# Side-chain substitutions in a minibinder against thioredoxin

The binder covered a surface of thioredoxin built largely from loops around the active site, where exposed tryptophan, methionine and proline side chains lay beside backbone groups available for hydrogen bonding. All structures and binding outcomes described here were computed, not measured.

Target sequence: MVEVNEENFQKEVLEKSKEKPVLVDFWAEWCMPCLMLGPTLEKLEKKYNGKFILAKINVDQNQALASRYRIMSIPNVKLFKGGKEVDGFVGALPESEIVNFLEKNGCISIILP

Starting sequence of the 63-residue binder: DKELIKQFIKSMKYNYKYFLRVFKNLIKESGGKMSKEDIRKEFEFFREVMKEQAIIYLKKLFN

The two are predicted to dock like this:
């Protein structure tokens, strides 16, 4: 997991997404569903180590970034591939739905044992 | 748990304040290009998201 702000967004999200999917979690301390979603995303990043990168952006500390991506409510999750936003979801989803989202976007293997 | 419900309600109120702040800025940036229908759709989408989050949270409390 990487903490992202205005200064490292280009490098850690846009440039990194050209090599590996970057899942961006827009959150804030006051957002209780964000505090529930975050640990789930971190768990999934560890479970699928090397398949995608989790980046977290605090919207109170990064208002220009949040405005640029039109973050209207949080939690707000955006998937970056090839230097651009390609998909996303709004709200705290159950883990199984997040896994389905990642599989749909080719970020993790759908091969079952 | 009354305290967990209170905290959740407070979080939803902050999310609404956040929504209003961001949305006011978008209207200004659009220079009037957002129609009244576009505005209504954004508010309805926000309300649906908040409702879904409340349902998920309440299900966790009663499990």
């Amino acid at each position: 997991m990487v903490e992202v702000n205005e200064e490292n967004f280009q490098k850690e999200v846009l440039e990194k997404s050209k090599e590996k999917p970057v899942l961006v979690d827009f959150w804030a301390e006051w957002c209780m569903p964000c505090l529930m979603l975050g640990p789930t995303l971190e768990k999934l990043e560890k479970k699928y180590n090397g398949k995608f990168i989790l980046a977290k952006i605090n919207v109170d500390q990064n208002q220009a970034l949040a405005s640029r991506y039109r973050i209207m409510s949080i939690p707000n999750v955006k998937l970056f591939k090839g230097g651009k936003e390609v998909d996303g979801f709004v709200g705290a989803l159950p883990e199984s739905e997040i896994v389905n989202f990642l599989e749909k976007n080719g970020c993790i293997s759908i091969i079952l044992p | 748990d009354k305290e967990l419900i209170k905290q959740f309600i407070k979080s939803m109120k902050y999310n609404y304040k956040y929504f209003l702040r961001v949305f006011k800025n978008l209207i200004k940036e659009s220079g009037g290009k957002m129609s009244k229908e576009d505005i209504r759709k954004e508010f309805e989408f926000f309300r649906e998201v908040m409702k879904e989050q409340a349902i998920i949270y309440l299900k966790k409390l009663f499990n």

Two binder helices formed the starting interface. The first ran past Pro33, Met32 and Trp30 of the target and along its loop from Ile71 to Ile74. The second lay against target residues that included Met32, Met36, Ser73 and Val90. Each design carried one binder mutation and was compared with its parent, the best design up to that point.

## Design 1: lysine in place of Tyr14

When lysine was introduced in place of Tyr14, predicted binding stayed about the same. The tyrosine, on the first helix, had rested against the target's Trp30, and lysine did likewise. Its long hydrocarbon stem probably substituted for the ring. The parent was retained.

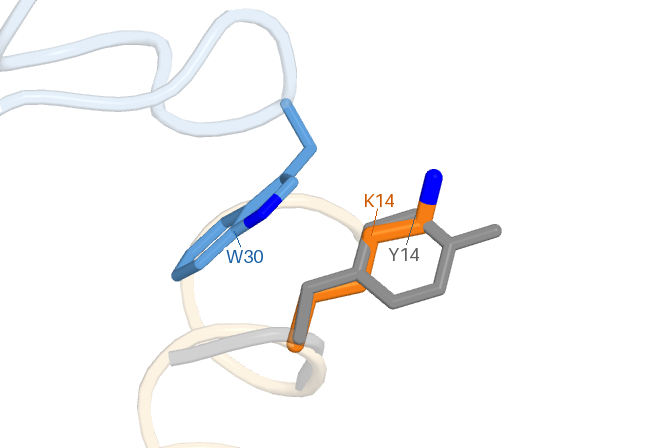
Lysine (orange) in place of the binder's Tyr14 (gray), with target residue Trp30 (blue). The close-ups each come from a single predicted structure, whose polar contacts are dashed; some don't hold up in repeat predictions, and the text doesn't count them.

## Design 2: glutamine in place of Asn15

The design with glutamine in place of Asn15 was predicted to associate as readily as the parent. From the first helix, both residues touched the target's Trp30, Ser73 and Ile74 and hydrogen-bonded to the Ile74 backbone, so the amide apparently tolerated a longer tether. The binder's Gln7 also reached target Met32, but the mutation was not kept.

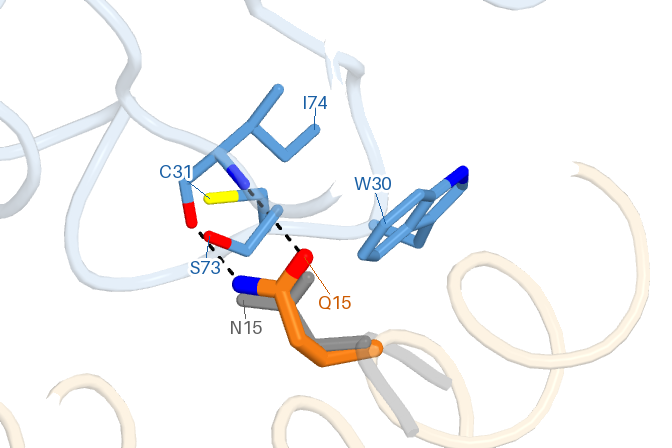
Glutamine in place of Asn15, with target residues Trp30, Cys31, Ser73 and Ile74.

## Design 3: phenylalanine in place of Tyr18

Against the parent, phenylalanine in place of Tyr18 was computed to be equivalent. This first-helix ring still lay among the target's Trp30, Val59, Ile71, Met72 and Ser73, although removing the hydroxyl ended a hydrogen bond to the Ile71 backbone. The ring therefore seemed to matter more than the bond. Tyrosine stayed.

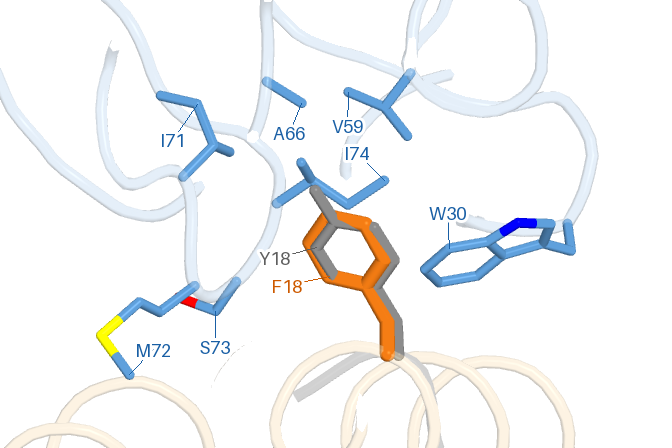
Phenylalanine in place of Tyr18, with target residues including Trp30, Val59 and Ile71.

## Design 4: tryptophan in place of Phe45

Putting tryptophan in place of Phe45 made little difference to predicted binding. The phenylalanine, on the second helix, had only grazed the target's Val90, whereas the larger indole settled against both Val90 and Ser73. The added contact brought no evident benefit, and the parent was unchanged.

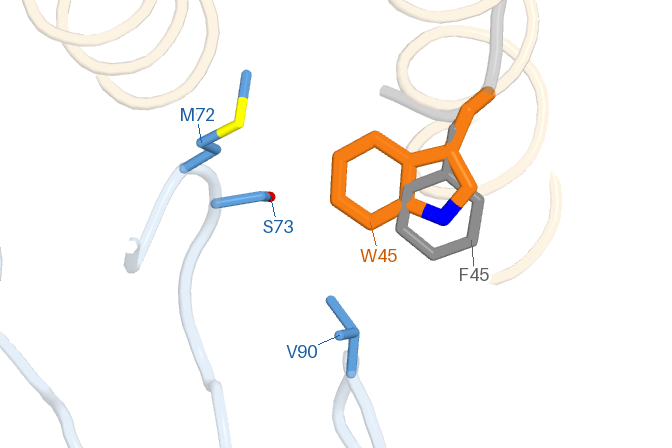
Tryptophan in place of Phe45, with target residues Met72, Ser73 and Val90.

## Design 5: glutamine in place of Val22

With glutamine in place of Val22, predicted binding improved. The short valine on the first helix had scarcely reached the target's Ile71 and Met72, but glutamine lay against Met72. Its greater length probably accounted for the gain, which came even though the binder's Tyr18 lost its hydrogen bond to the Ile71 backbone. This design became the parent.

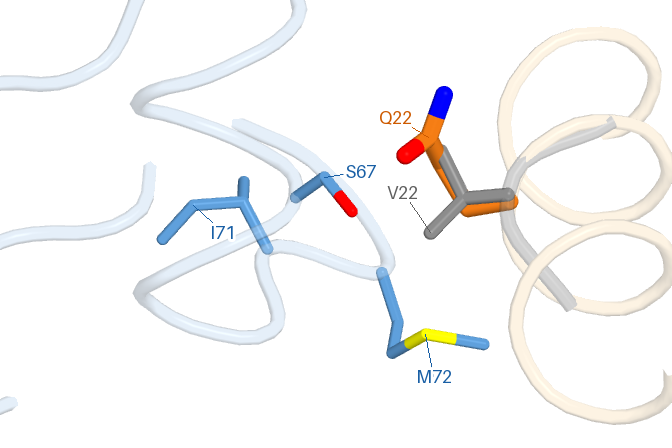
Glutamine in place of Val22, with target residues Ser67, Ile71 and Met72.

## Design 6: phenylalanine in place of Tyr18, alongside Gln22

The design with phenylalanine in place of Tyr18 was predicted to associate more readily than its Gln22 parent. The ring kept its target neighbors and added Ile74. The binder's Gln22 gained contact with target Ile71 and a hydrogen bond to the Ala66 backbone, while the binder's Asn25 hydrogen-bonded to target Ser67.

The same mutation had been neutral in design 3. In this parent the hydroxyl had already lost its backbone partner, so removing it may have spared the cost of burying a polar group and let Gln22 settle. The value of a mutation can thus depend on its neighbors. Phe18 was carried forward.

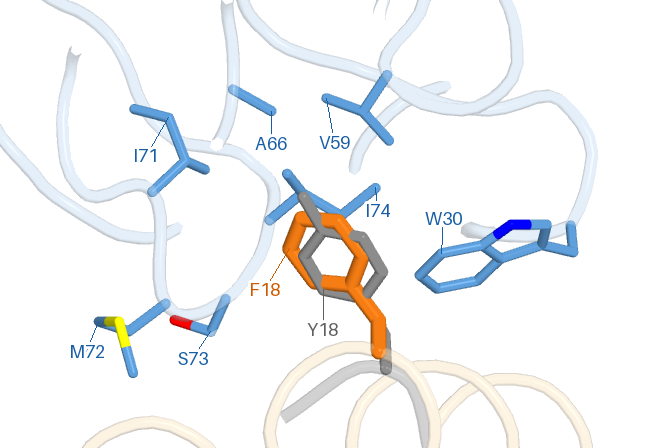
Phenylalanine in place of Tyr18, with target residues including Trp30, Ala66, Ile71 and Ile74.

## Design 7: valine in place of Phe8

Compared with the parent, valine in place of Phe8 gave far weaker predicted binding. The phenylalanine, early in the first helix, had covered the target's Pro33, whereas valine touched Met32 instead. On the binder's second helix, Gln53 left target Gly91, and Tyr57 shifted from target Met36 to Pro33. Aromatic rings stack well on proline, and a small branched residue probably could not fill that role. Phe8 was retained.

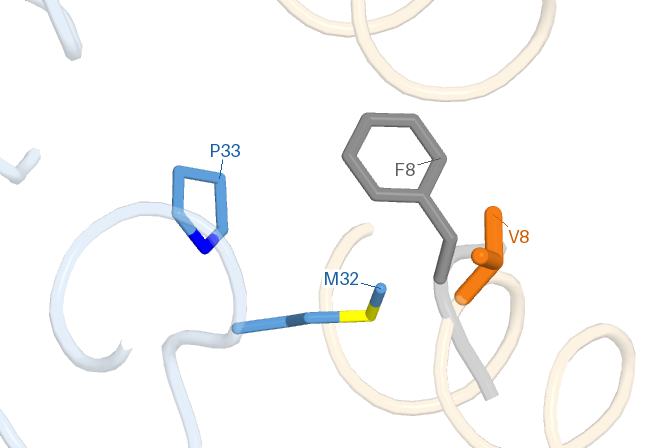
Valine in place of Phe8, with target residues Met32 and Pro33.

## Design 8: phenylalanine in place of Tyr57

Putting phenylalanine in place of Tyr57 made modelled binding tighter. The second-helix tyrosine had touched the target's Met32 and Met36, and phenylalanine kept only Met32. The binder's Phe8 now also reached Met32, and its Glu29 formed a salt bridge with target Arg70. A wholly nonpolar ring may have suited the methionine surface better, though the contacts did not settle the cause. This design became the parent.

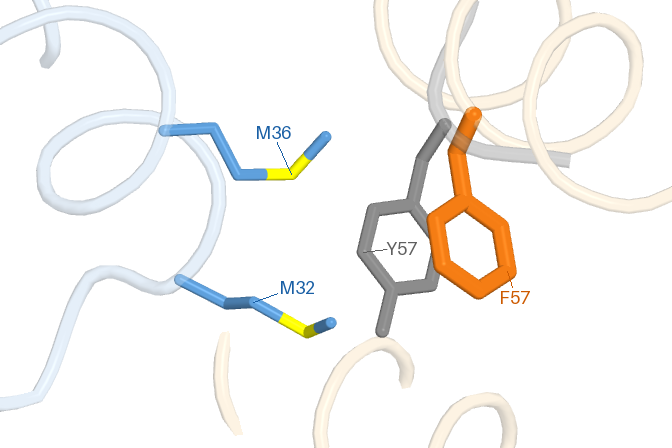
Phenylalanine in place of Tyr57, with target residues Met32 and Met36.

## Design 9: lysine in place of Tyr14, in the Phe57 parent

When lysine was introduced in place of Tyr14 in this parent, predicted binding again stayed about the same. Either side chain leaned on the target's Trp30, suggesting that the intervening mutations had not made an aromatic ring necessary here. Tyr14 remained.

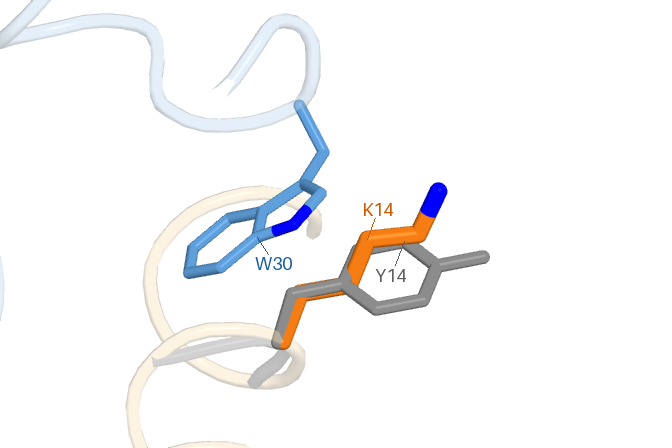
Lysine in place of Tyr14, beside target residue Trp30.

## Design 10: histidine in place of Gln22

The design with histidine in place of Gln22 was predicted to associate far less readily than the parent. Glutamine had lain against the target's Ile71 and Met72 and hydrogen-bonded to the backbone at Ala66 and Ile71. No reliable bound arrangement emerged for the mutant, so its contacts were unknown. A rigid imidazole may have been unable to reproduce the reach and geometry of the flexible amide. Gln22 was kept.

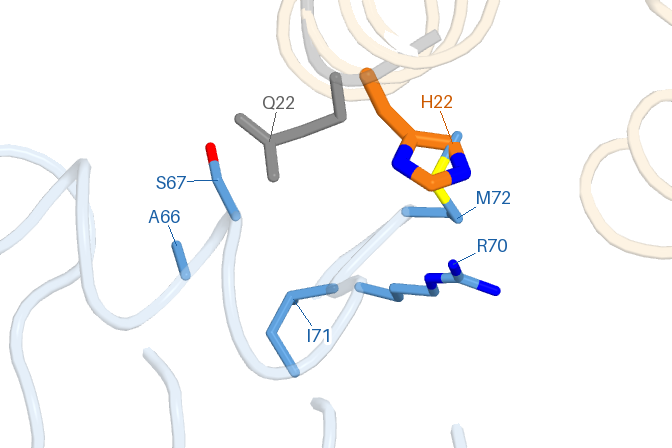
Histidine in place of Gln22, superimposed on the parent's bound arrangement, with target residues including Ala66, Ile71 and Met72.

## Design 11: histidine in place of Asn15

Against the parent, histidine in place of Asn15 gave much weaker computed binding. It touched the target's Trp30, Cys31 and Ile74 but lost Ser73 and the hydrogen bond to the Ile74 backbone. The binder's Gln53 picked up a bond to that backbone, yet its Phe46, Val49 and Gln53 lost their respective contacts with target Ser73, Val90 and Gly91. Since glutamine had been tolerated, ring shape was a likelier cause than length alone. The mutation was discarded.

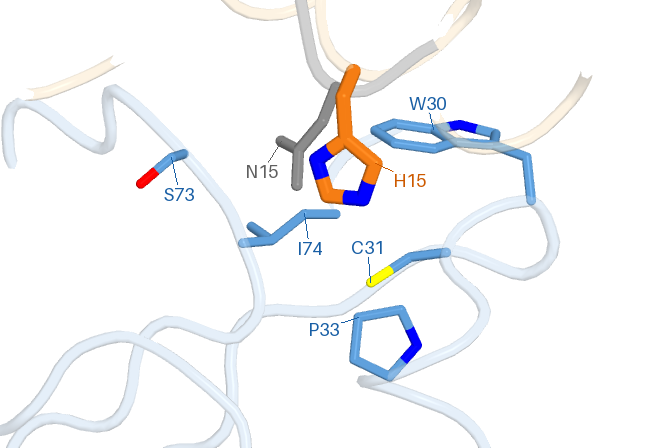
Histidine in place of Asn15, with target residues including Trp30, Cys31, Ser73 and Ile74.

## Design 12: histidine in place of Asp1

Putting histidine in place of Asp1 left expected binding essentially unchanged. Neither residue, in the loop at the binder's amino terminus, made lasting contact with the target. The binder's Gln53 gained a hydrogen bond to the backbone of target Ile74, with no obvious link to the mutation. The parent was retained.

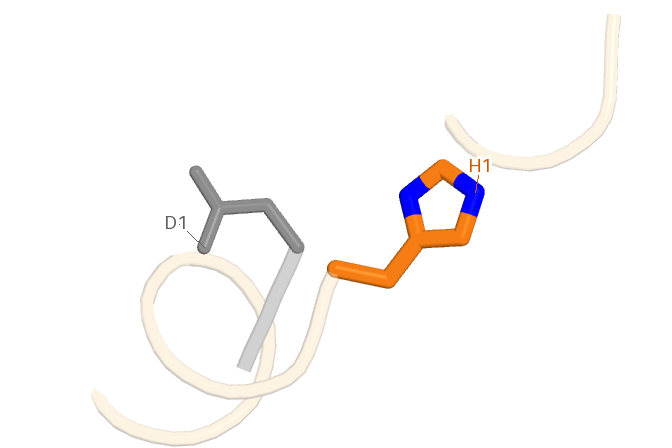
Histidine in place of Asp1, with no target residue near enough to be drawn.

## Design 13: aspartate in place of Glu29

With aspartate in place of Glu29, predicted binding held about level. The shorter acid, late in the first helix, lost the salt bridge to the target's Arg70, and the binder's Phe8 slipped off target Met32. Exposed salt bridges often contribute little because water competes for both charges, which may have been the case here. Glu29 stayed.

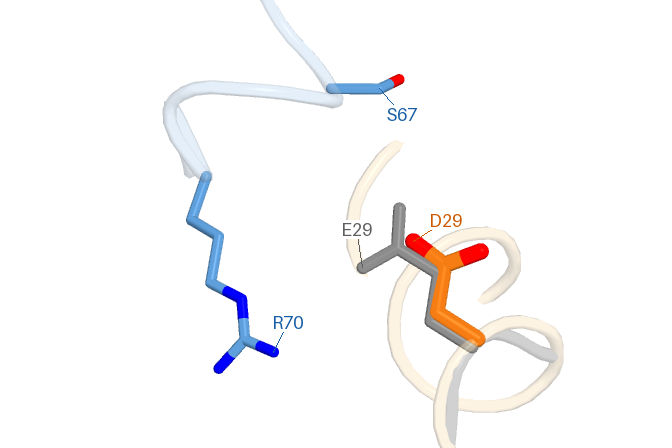
Aspartate in place of Glu29, with target residues Ser67 and Arg70.

## Design 14: leucine in place of Phe23

The design with leucine in place of Phe23 was predicted to associate more readily than the parent. Both first-helix residues touched the target's Met72. Elsewhere, the binder's Gln53 gained a hydrogen bond to the backbone of target Ile74, and its Glu29 lost the bridge to target Arg70. Each change had also appeared in a neutral design, so the contacts did not explain the gain. Leucine may simply have fitted the methionine better, and it was carried forward.

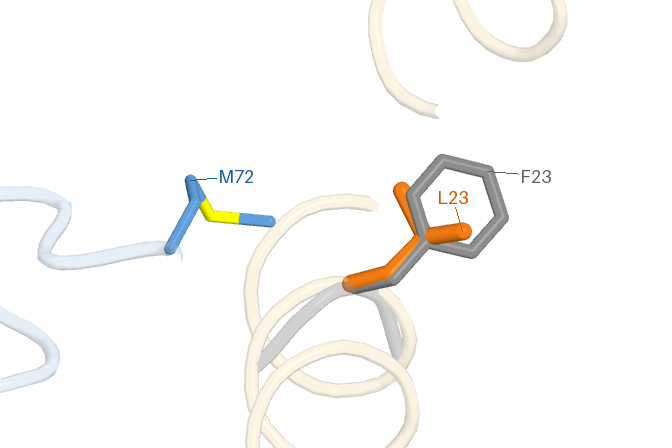
Leucine in place of Phe23, beside target residue Met72.

## Design 15: glutamine in place of Phe18

Relative to the parent, glutamine in place of Phe18 gave far weaker predicted binding. The ring had bridged the target's Trp30, Val59, Ile71, Met72 and Ser73, while the mutant could not be placed on the target with confidence. A polar amide was presumably a poor match for this largely hydrophobic site. Phe18 was retained.

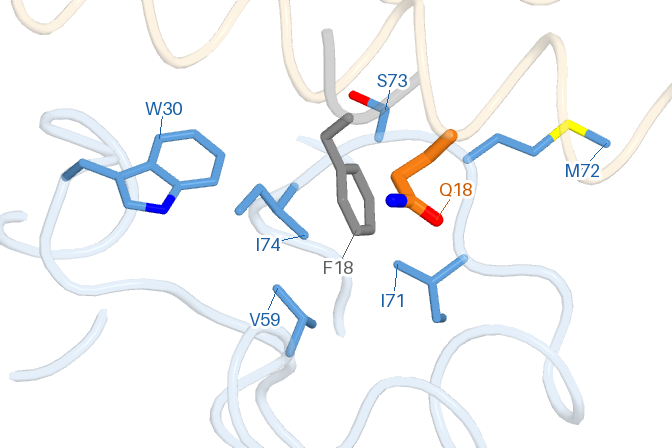
Glutamine in place of Phe18, with target residues including Trp30, Val59, Ile71 and Met72.

## Design 16: methionine in place of Lys60

Putting methionine in place of Lys60 made no appreciable difference to modelled binding. Lysine, near the end of the second helix, had only brushed the target's Met36 in this parent. Methionine made fuller contact, but the binder's Phe8 lost target Pro33, possibly offsetting any benefit. The mutation was not kept.

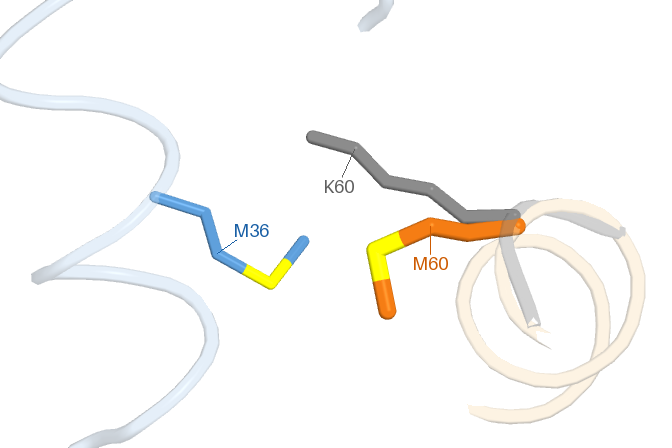
Methionine in place of Lys60, beside target residue Met36.

## Design 17: isoleucine in place of Phe18

When isoleucine was introduced in place of Phe18, predicted binding weakened sharply. Of the ring's target neighbors, only Trp30 remained in contact. The binder's Gln22 also lost its hydrogen bonds to the target backbone at Ala66 and Ile71, and a restored bridge from binder Glu29 to target Arg70 did not compensate. Hydrophobicity alone seemed insufficient at a site that suited a broad, flat ring. Phe18 stayed.

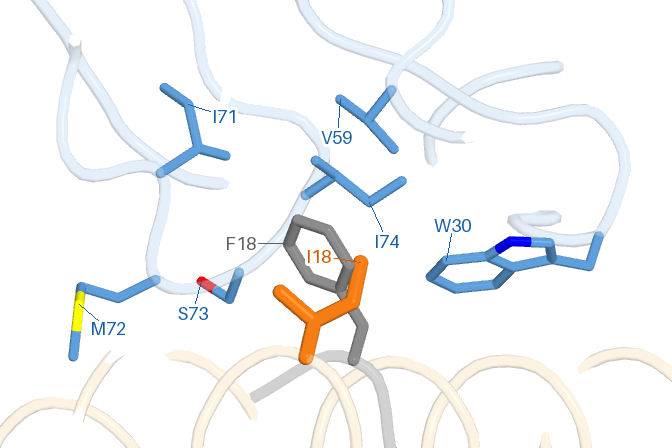
Isoleucine in place of Phe18, with target residues including Trp30, Val59, Ile71 and Met72.

## Design 18: glutamate in place of Lys60

The design with glutamate in place of Lys60 was predicted to associate about as readily as the parent. Lysine's glancing contact with target Met36 disappeared, as did the contact of binder Phe8 with target Pro33 and the hydrogen bond from binder Gln53 to target Ile74. Tolerance of a reversed charge suggested that electrostatics mattered little here. The parent was unchanged.

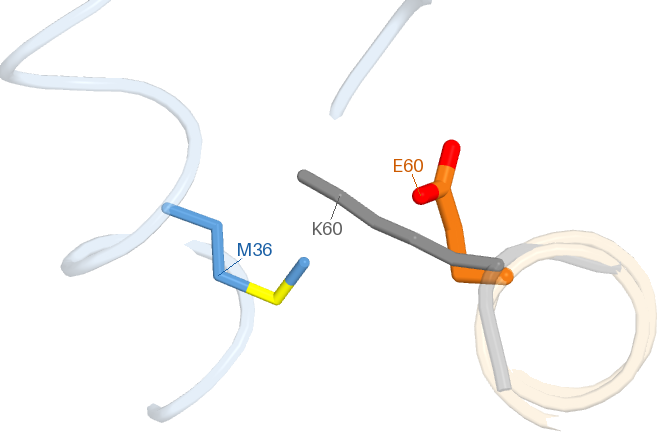
Glutamate in place of Lys60, with target residue Met36.

## Design 19: tryptophan in place of Lys60

Against the parent, tryptophan in place of Lys60 was computed to be equivalent. The indole rested on the target's Met36, which lysine had hardly reached. As with methionine, covering this apparently peripheral residue brought no advantage, and Lys60 was retained.

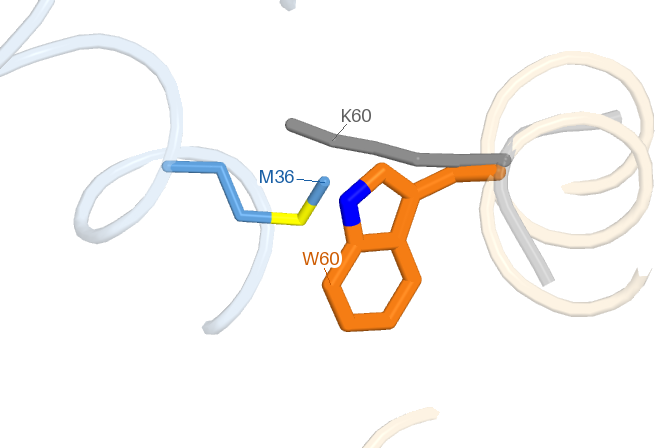
Tryptophan in place of Lys60, beside target residue Met36.

## The design with Phe18, Gln22, Leu23 and Phe57

Design 14 was the best of the series. It carried phenylalanine in place of Tyr18, glutamine in place of Val22, leucine in place of Phe23 and phenylalanine in place of Tyr57. Its predicted binding was far better than that of the starting design, and its interface was modelled with confidence.

Final sequence: DKELIKQFIKSMKYNYKFFLRQLKNLIKESGGKMSKEDIRKEFEFFREVMKEQAIIFLKKLFN

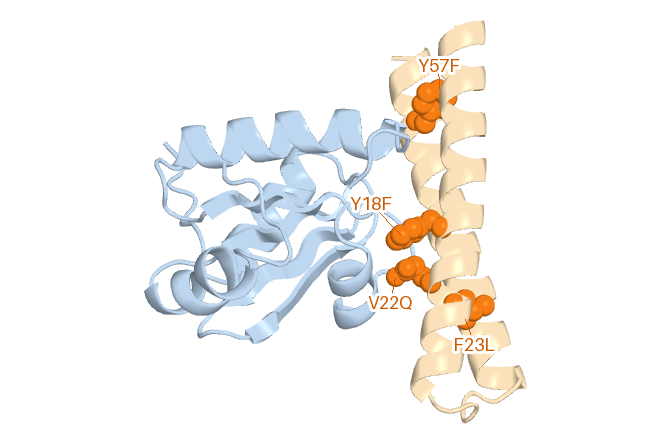
The whole final complex, with thioredoxin in pale blue, the binder in pale orange and the side chains that differ from the start as orange spheres.

## What thioredoxin asked of a binder

The predictions favored an interface carried chiefly by binder positions 8, 15, 18 and 22 on the first helix. Position 18 needed an aromatic ring between the target's Trp30, Val59 and Ile71, preferably phenylalanine once Gln22 was present. Positions 15 and 22 favored amides that could hydrogen-bond to the target backbone: asparagine or glutamine at 15 for Ile74, and glutamine at 22 for Ala66 and Ile71. Position 8 favored phenylalanine near the target's Met32 and Pro33. Around this core, the target's Met72 was better served by leucine than phenylalanine at binder position 23, and its Met32 by phenylalanine than tyrosine at 57.

The predictions argued against histidine at 15 or 22, glutamine or isoleucine at 18, and valine at 8. Binder positions 1, 14, 29, 45 and 60 accepted the substitutions tried without benefit. On this surface, expected binding depended more on well-fitted nonpolar side chains and backbone-seeking amides than on charge or added bulk at the rim.